Design review of a nanobody against a Bacteroidota CoA pyrophosphatase

The starting design is a 117-residue nanobody that sits against a CoA pyrophosphatase from Bacteroidota, using all three CDR loops and a little framework. All structures and outcomes here come from computation rather than measurement.

Target: MQKAKHAGVLILLYPHEQTVFTALMQRNHDGHAHSGQISFPGGKKEPSDASLTHTALRETREEFGIDDSAVQVLGALTELYIPASNFWVLPAVGALPQRPHFNPDHREVAAIIEVPLPYLLNKAIVKTKTITGSSGLTIEAPYYDVEGHVVWGATAMIISEFLYLLQQGM

Starting design: QLQLVESGGGLVQAGGSMRLSCAASGEPLTNYMGWHRQAPGKQRELVAKIQRGSTYYDDSVKGRFTISRDNTKNTVYLQMNSLKVEDTAVYYCAAVFAVGQDEYYYWGQGTQVTVSS

Predicted structure:
Amino acid sequence: MQKAKHAGVLILLYPHEQTVFTALMQRNHDGHAHSGQISFPGGKKEPSDASLTHTALRETREEFGIDDSAVQVLGALTELYIPASNFWVLPAVGALPQRPHFNPDHREVAAIIEVPLPYLLNKAIVKTKTITGSSGLTIEAPYYDVEGHVVWGATAMIISEFLYLLQQGM
Amino acid sequence: QLQLVESGGGLVQAGGSMRLSCAASGEPLTNYMGWHRQAPGKQRELVAKIQRGSTYYDDSVKGRFTISRDNTKNTVYLQMNSLKVEDTAVYYCAAVFAVGQDEYYYWGQGTQVTVSS
């Protein structure tokens, strides 16, 4: 039996176009079922990471090709669990004083998707798809329609918690 | 922080009844809520789940347990009747995003249910 694994992801915030943006990434094809999936930057904790927040920062540096030393950590959201991979995921929130110069690692990152926070706060982008579940019954899955991208699963859960906290005045 | 807070657990005699509640803070974008349980020395297992008027029950609890949701609150309930000693476990509330074969969980802290003979 393997112990649960731990991962960190980063909600990176920065000023751009007179508002605040965050950045998502579309994952590259690797022959697995998750090709093209939209997520925050992040990955598995390594022994050299002092915390899951450091994991999130390191992975963002590696994937987005940015200098993570200027990121001011603002806090973390609720850990979520992924049974299929036995991962606990910590979402960290960090801010930069200006828009970074993205230089994505094209082995992992197909695209960086920059999204203004006002766009995410628009409830009209939350939509529902009907999906056949593992039992053969249909279920409805909510998602964010981000410029035609379907953002759901862990990423949507993280976005929804983040937006809730913004509206509470964090 | 999002919180899922279970209440209503405790000690009950076999054949008795108990009602668990789970109050969710925040509004996570998920498509169902449910109850899982973990007996000593065993893995956590699904007991019941509810999504927009659809319910599912593990075969071991069908006819004895009922899951319900208060549509005016972020609260889900588990009514447990005809309790058996083997129902003894920590019961966890979950808010779950399910898409295809992938599932993503927020967990509560759990509430102990002990059924004595």

Numbering is sequential along each chain, with no antibody scheme, and edits are always to the binder. In CDR3, Phe97, Tyr104 and Tyr106 gather around target Met157, Val99 rests on target Ile131 and Trp152, and Tyr105 pairs backbones with target Tyr81. In CDR1, Leu29 lies along target Pro142, Tyr143 and Tyr144. Binder Asn31 and Gln51 hydrogen-bond to the backbone of target Glu140, whose side chain forms a salt bridge with binder Arg52. Each candidate is made from and compared with the template, the best design so far.

The Phe97→Ile + Ala98→Ile variant, modelled with the target, is seemingly a far weaker binder. In the template, Phe97 fits against target Pro142, Trp152, Gly153 and Met157, while binder Ala98 grazes target Ile139 and Ala141. The candidate has no reliable placement. Two branched side chains may fit poorly where a flat ring and a methyl group sat, though their effects cannot be separated.

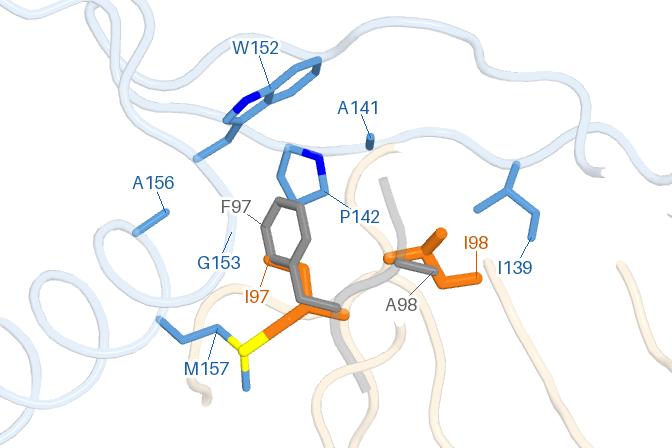
Phe97→Ile + Ala98→Ile, with old side chains in gray, new ones in orange and target residues, including Ile139, Pro142, Trp152 and Met157, in blue. Here and below, any dashes link polar atoms that lie close in one sampled model; the text goes by what most predictions agree on, which may be fewer bonds.

Engineered into the template, Tyr104→Gln is predicted to loosen binding severely. The tyrosine covers target Ile82, Gly153, Ala154 and Met157, and with glutamine no dependable pose emerges. A flexible amide is probably a poor substitute for a broad ring on this nonpolar patch.

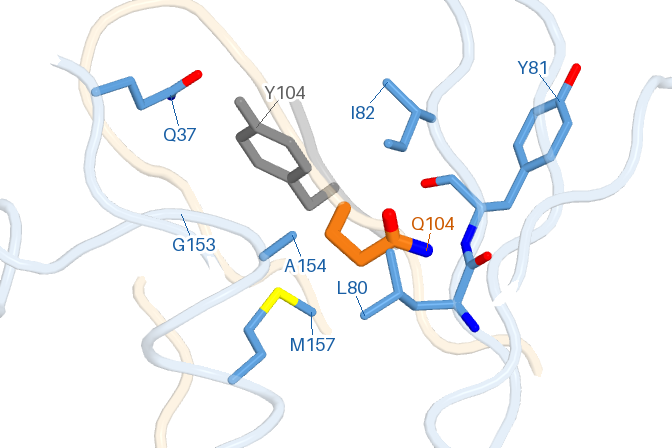
Tyr104→Gln laid onto the template's pose, near target Ile82, Gly153, Ala154 and Met157.

The modelled interaction between the target and the Val99→Arg variant suffers badly. Valine offers a compact hydrocarbon surface to target Ile131 and Trp152. Arginine brings length and a charge that is costly to bury, a plausible cause, although the complex is too uncertain to show where it goes.

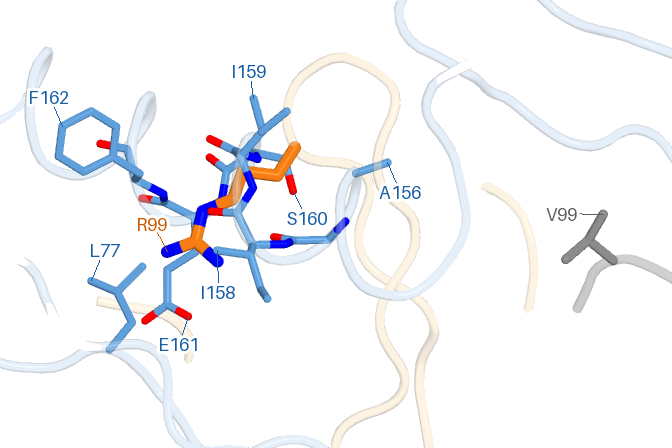
Val99→Arg laid onto the template's pose, with target Leu77 and Ala156 through Phe162 drawn.

When Arg52→Lys + Ala98→Glu is applied, binding is expected to strengthen. Lys52 gives up the salt bridge and only brushes target Glu140, but binder Glu98 packs against target Ile139, which alanine hardly reached. Backbone hydrogen bonds also appear from binder Ser25 to target Tyr164 and from binder Gly100 to target Ser134. These gains seem to outweigh the lost charge pair, though neither edit can take sole credit. Both enter the template.

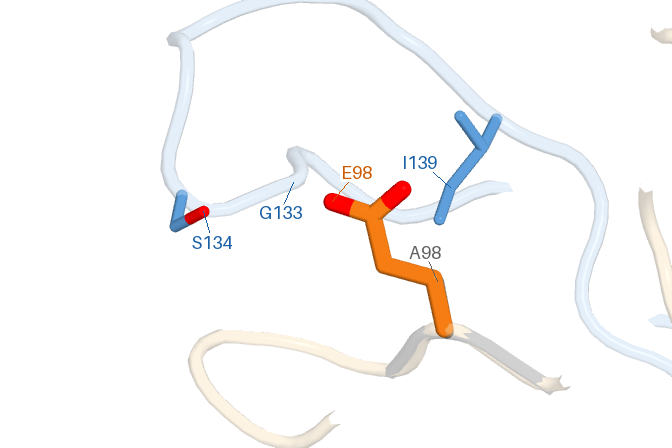
Ala98→Glu beside target Gly133, Ser134 and Ile139.

Applied to the new template, Gln51→Leu strongly disfavors predicted binding. This CDR2 glutamine now only skims target Thr138 and Ile139, and leucine finds no lasting contact. The pose shifts: binder Ser25 loses its bond to target Tyr164, and binder Leu29 loses its packing on target Tyr144 and its backbone bond to target Ser160. Glutamine may therefore help position the binder despite touching so little.

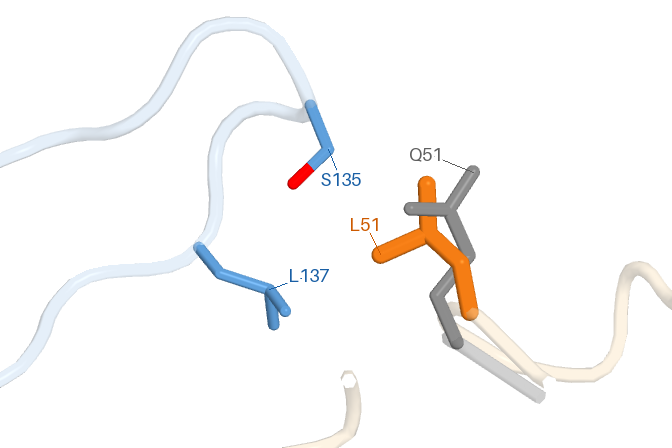
Gln51→Leu near target Ser135 and Leu137, with the template laid onto the candidate's pose.

The prediction for Asn31→Leu + Phe97→Leu is that binding is down. Leu31 still meets target Pro142 but has no amide to bond with the backbone of target Glu140. Binder Leu97 keeps target Pro142, Gly153 and Met157 while losing Trp152. Elsewhere, binder Leu29 gains target Ala156 and binder Thr30 leaves target Met157. The missing hydrogen bond, the missing aromatic contact or both could be responsible.

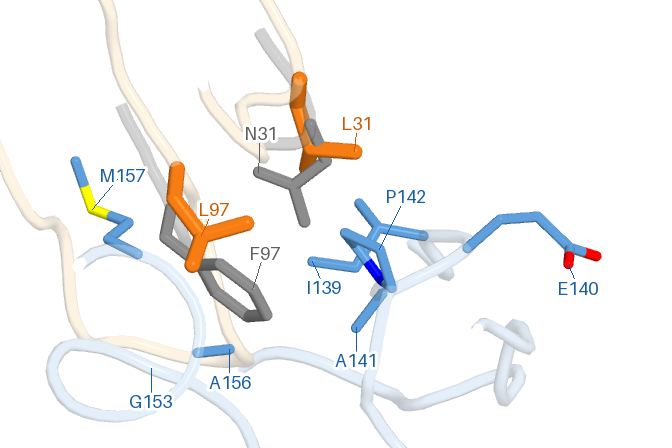
Asn31→Leu + Phe97→Leu among target Glu140, Pro142, Gly153 and Met157.

Modelled in complex, the Glu98→Tyr variant appears to be a much weaker binder. Glutamate lies against target Ile139, whereas the tyrosine candidate cannot be placed with confidence. A bulky ring may be more than the space beside this target loop can hold.

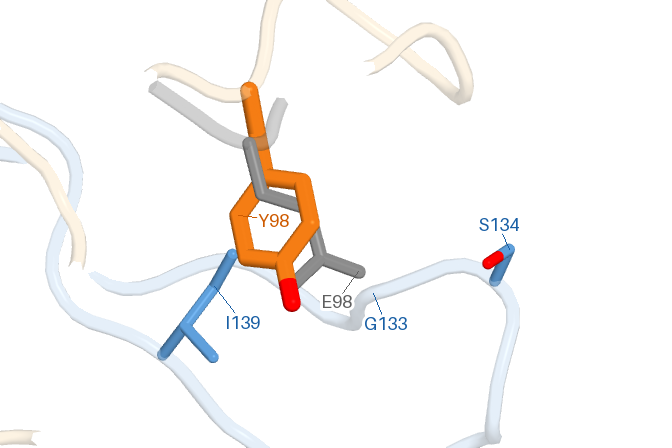
Glu98→Tyr laid onto the template's pose, beside target Gly133, Ser134 and Ile139.

Built into the template, Gly26→Arg + Thr30→Leu greatly loosens computed binding. Where glycine scarcely reaches target Tyr164, arginine packs against it and target Glu161 and hydrogen-bonds to target Ser160. Binder Leu29 also gains packing on target Ala156 and Ser160. However, binder Leu30 trades threonine's contact with target Met157 for a glancing touch on Pro142, and binder Ser25 loses its bond to target Tyr164. Those losses may dominate, but the contacts do not settle which edit does the harm.

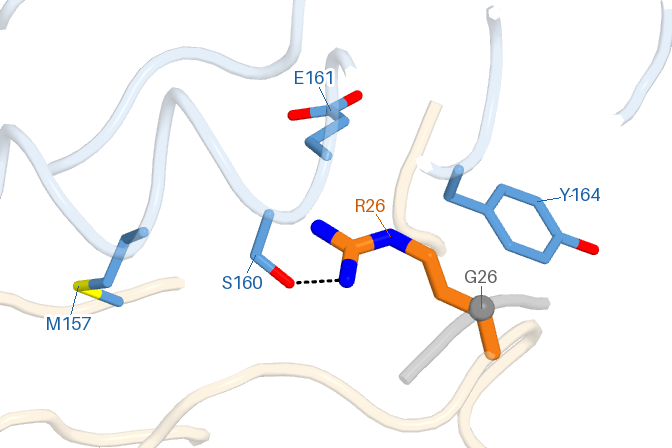
Gly26→Arg alongside target Met157, Ser160, Glu161 and Tyr164.

The predicted interaction of the Gln51→Glu + Tyr104→Phe variant with the target suffers heavily, and no trustworthy pose remains. The first edit puts a negative charge at a position bordering target Thr138 and Ile139. The second removes only a hydroxyl from the ring covering target Ile82 and Met157. Repulsion from target Glu140 is conceivable, as is a role for the hydroxyl, but the template's contacts do not explain so large a drop.

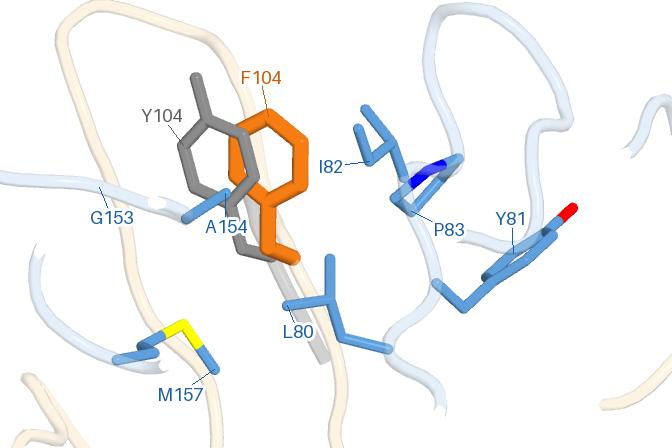
Tyr104→Phe laid onto the template's pose, near target Ile82, Gly153, Ala154 and Met157.

With Lys52→His applied, modelled binding persists essentially unchanged. Lysine has only a marginal contact with target Glu140 and histidine has no steady partner, so there is apparently little to lose. The template keeps Lys52.

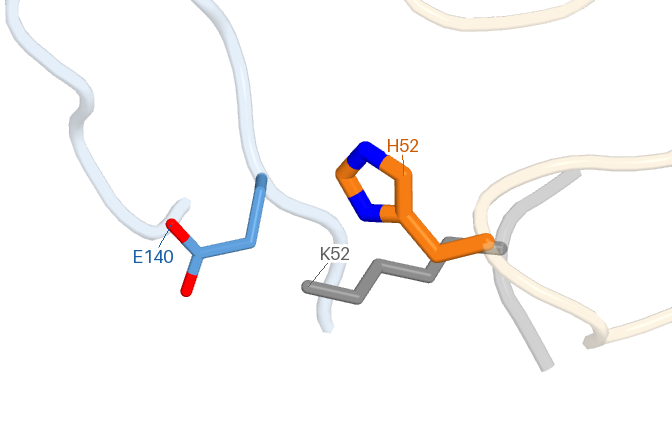
Lys52→His and target Glu140.

Applied to the template, Glu27→Leu + Tyr104→Val is predicted to disfavor binding sharply. Glu27 hardly meets target Ser160, while binder Tyr104 spans target Ile82, Gly153, Ala154 and Met157. The candidate's position is unresolved. Loss of the ring is the likelier cause, given the glutamine result at 104, but the edit at 27 may contribute.

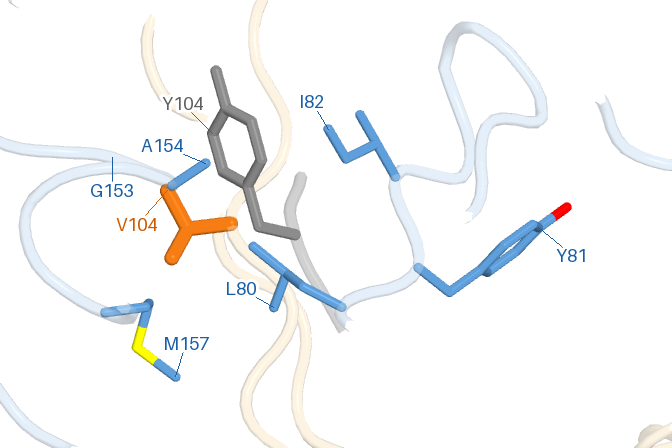
Tyr104→Val with target Leu80, Ile82, Ala154 and Met157.

For Phe97→Met, the computed call is that binding is far down. Phenylalanine's contacts with target Pro142, Trp152, Gly153 and Met157 give way to an uncertain complex. Methionine is also hydrophobic, so this single edit suggests that the site needs the flat, rigid shape of the ring as well.

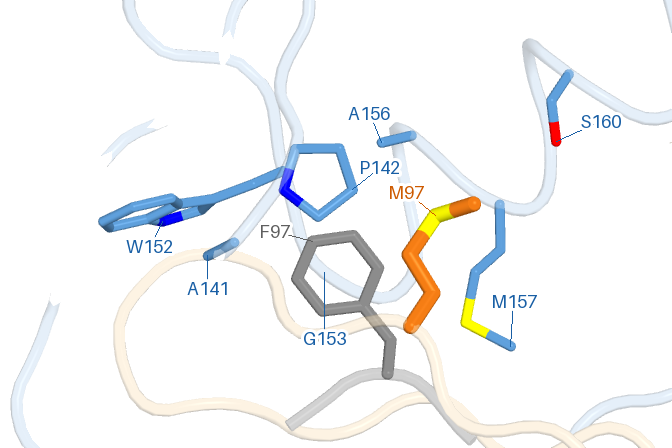
Phe97→Met laid onto the template's pose, among target Pro142, Trp152, Gly153 and Met157.

The Val99→Tyr + Tyr105→Thr variant, as modelled, looks a far weaker binder and has no convincing pose. In the template, Val99 touches target Ile131 and Trp152, and binder Tyr105 leans on target Pro83 while bonding to Tyr81. Threonine could in principle keep that backbone bond, so crowding at 99 or lost ring packing at 105 seems a more likely explanation.

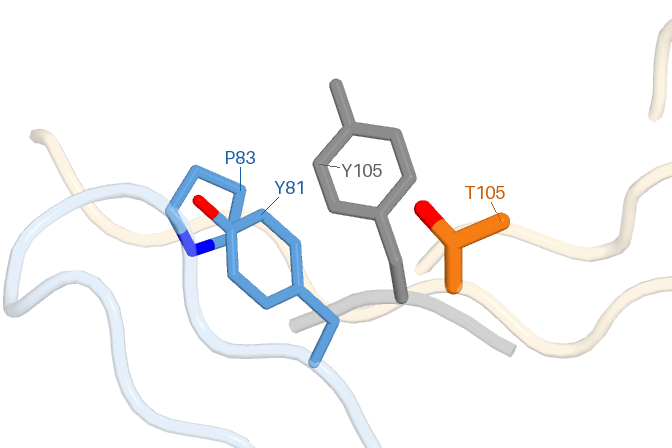
Tyr105→Thr beside target Tyr81 and Pro83.

Engineered into the template, Gly26→Leu tightens predicted binding. Leucine turns a faint CDR1 contact with target Tyr164 into side-chain packing, and binder Leu29 picks up target Ala156. Laying a nonpolar group against the tyrosine ring apparently more than repays the loss of the backbone bond between binder Gly100 and target Ser134. Leu26 is carried forward.

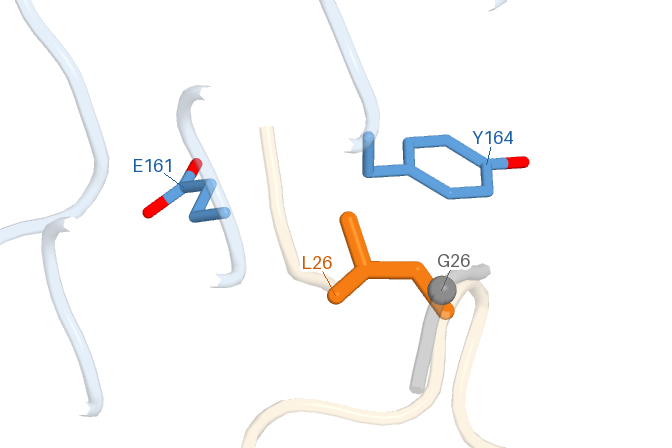
Gly26→Leu beside target Glu161 and Tyr164.

The interaction between the target and the Glu98→Ala + Asp102→Val variant is expected to suffer greatly. In the current template, Glu98 packs against target Gly133, Ser134 and Ile139 and hydrogen-bonds to both the backbone and side chain of that serine. Alanine merely grazes target Ile131, Ile139 and Ala141. Binder position 102 exchanges a slight touch on target Gln37 for one on Ile82. Losing the glutamate's bonds is the clearest explanation, though it is not tested alone.

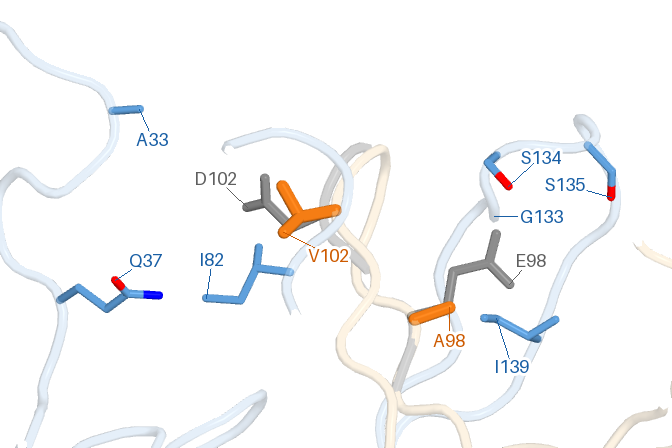
Glu98→Ala + Asp102→Val with target Gln37, Ile82, Ser134 and Ile139.

When Asn31→Tyr + Glu103→Ile is applied, binding is predicted to weaken drastically. In the template, Asn31 bonds to the backbone of target Glu140 and touches Pro142, while binder Glu103 bonds to target Ser134. The candidate yields no credible arrangement, perhaps because two well-placed hydrogen-bonding groups disappear together.

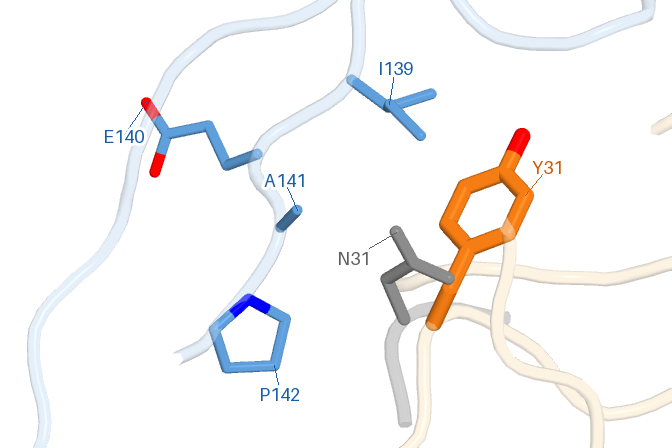
Asn31→Tyr near target Ile139, Glu140, Ala141 and Pro142.

The best design overall carries Gly26→Leu + Arg52→Lys + Ala98→Glu. It is predicted to bind far better than the starting design, and its interface is modelled with confidence.

Final design: QLQLVESGGGLVQAGGSMRLSCAASLEPLTNYMGWHRQAPGKQRELVAKIQKGSTYYDDSVKGRFTISRDNTKNTVYLQMNSLKVEDTAVYYCAAVFEVGQDEYYYWGQGTQVTVSS

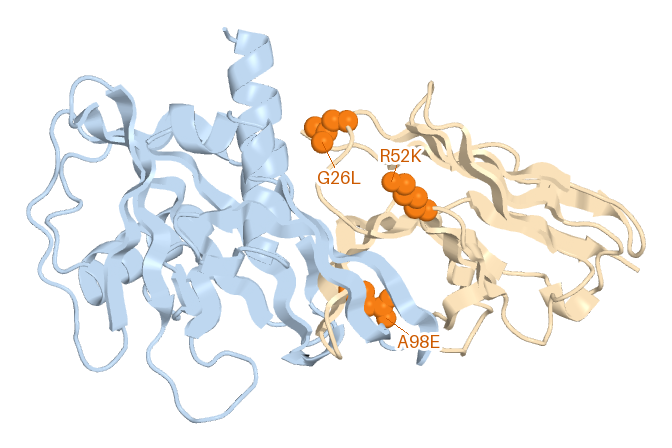
The final complex, with the target in pale blue, the binder in pale orange and the side chains of binder Leu26, Lys52 and Glu98 as orange spheres.

Against this target, the predictions favor an aromatic CDR3 core around target Gly153 and Met157. That means keeping binder Phe97 and Tyr104, with the compact Val99 against target Ile131 and Trp152. Binder Tyr105, Tyr106 and Trp107 extend the interface over target Thr78 through Pro83 and Trp88, and binder Leu29 covers target Pro142 through Tyr144. The case for binder positions 29, 106 and 107 rests on contacts alone, since none is edited.

Around that core, the predictions favor a nonpolar leucine at binder position 26 for target Tyr164 and a small threonine at 30 beside target Met157. The target loop from Gly133 to Glu140 appears to prefer polar partners: binder Glu98 and Glu103 for target Ser134, binder Asn31 for the backbone of target Glu140, and binder Gln51 beside target Ile139. Binder position 52 looks more forgiving, accepting lysine or histidine.

The predictions argue against removing the binder's rings at 97 and 104, placing a large or charged residue at 99, putting tyrosine at 98, and swapping the polar residues facing that loop for hydrophobic ones. They favor leaving the core intact and extending small side chains at its edge, with chemistry that matches the target surface they reach.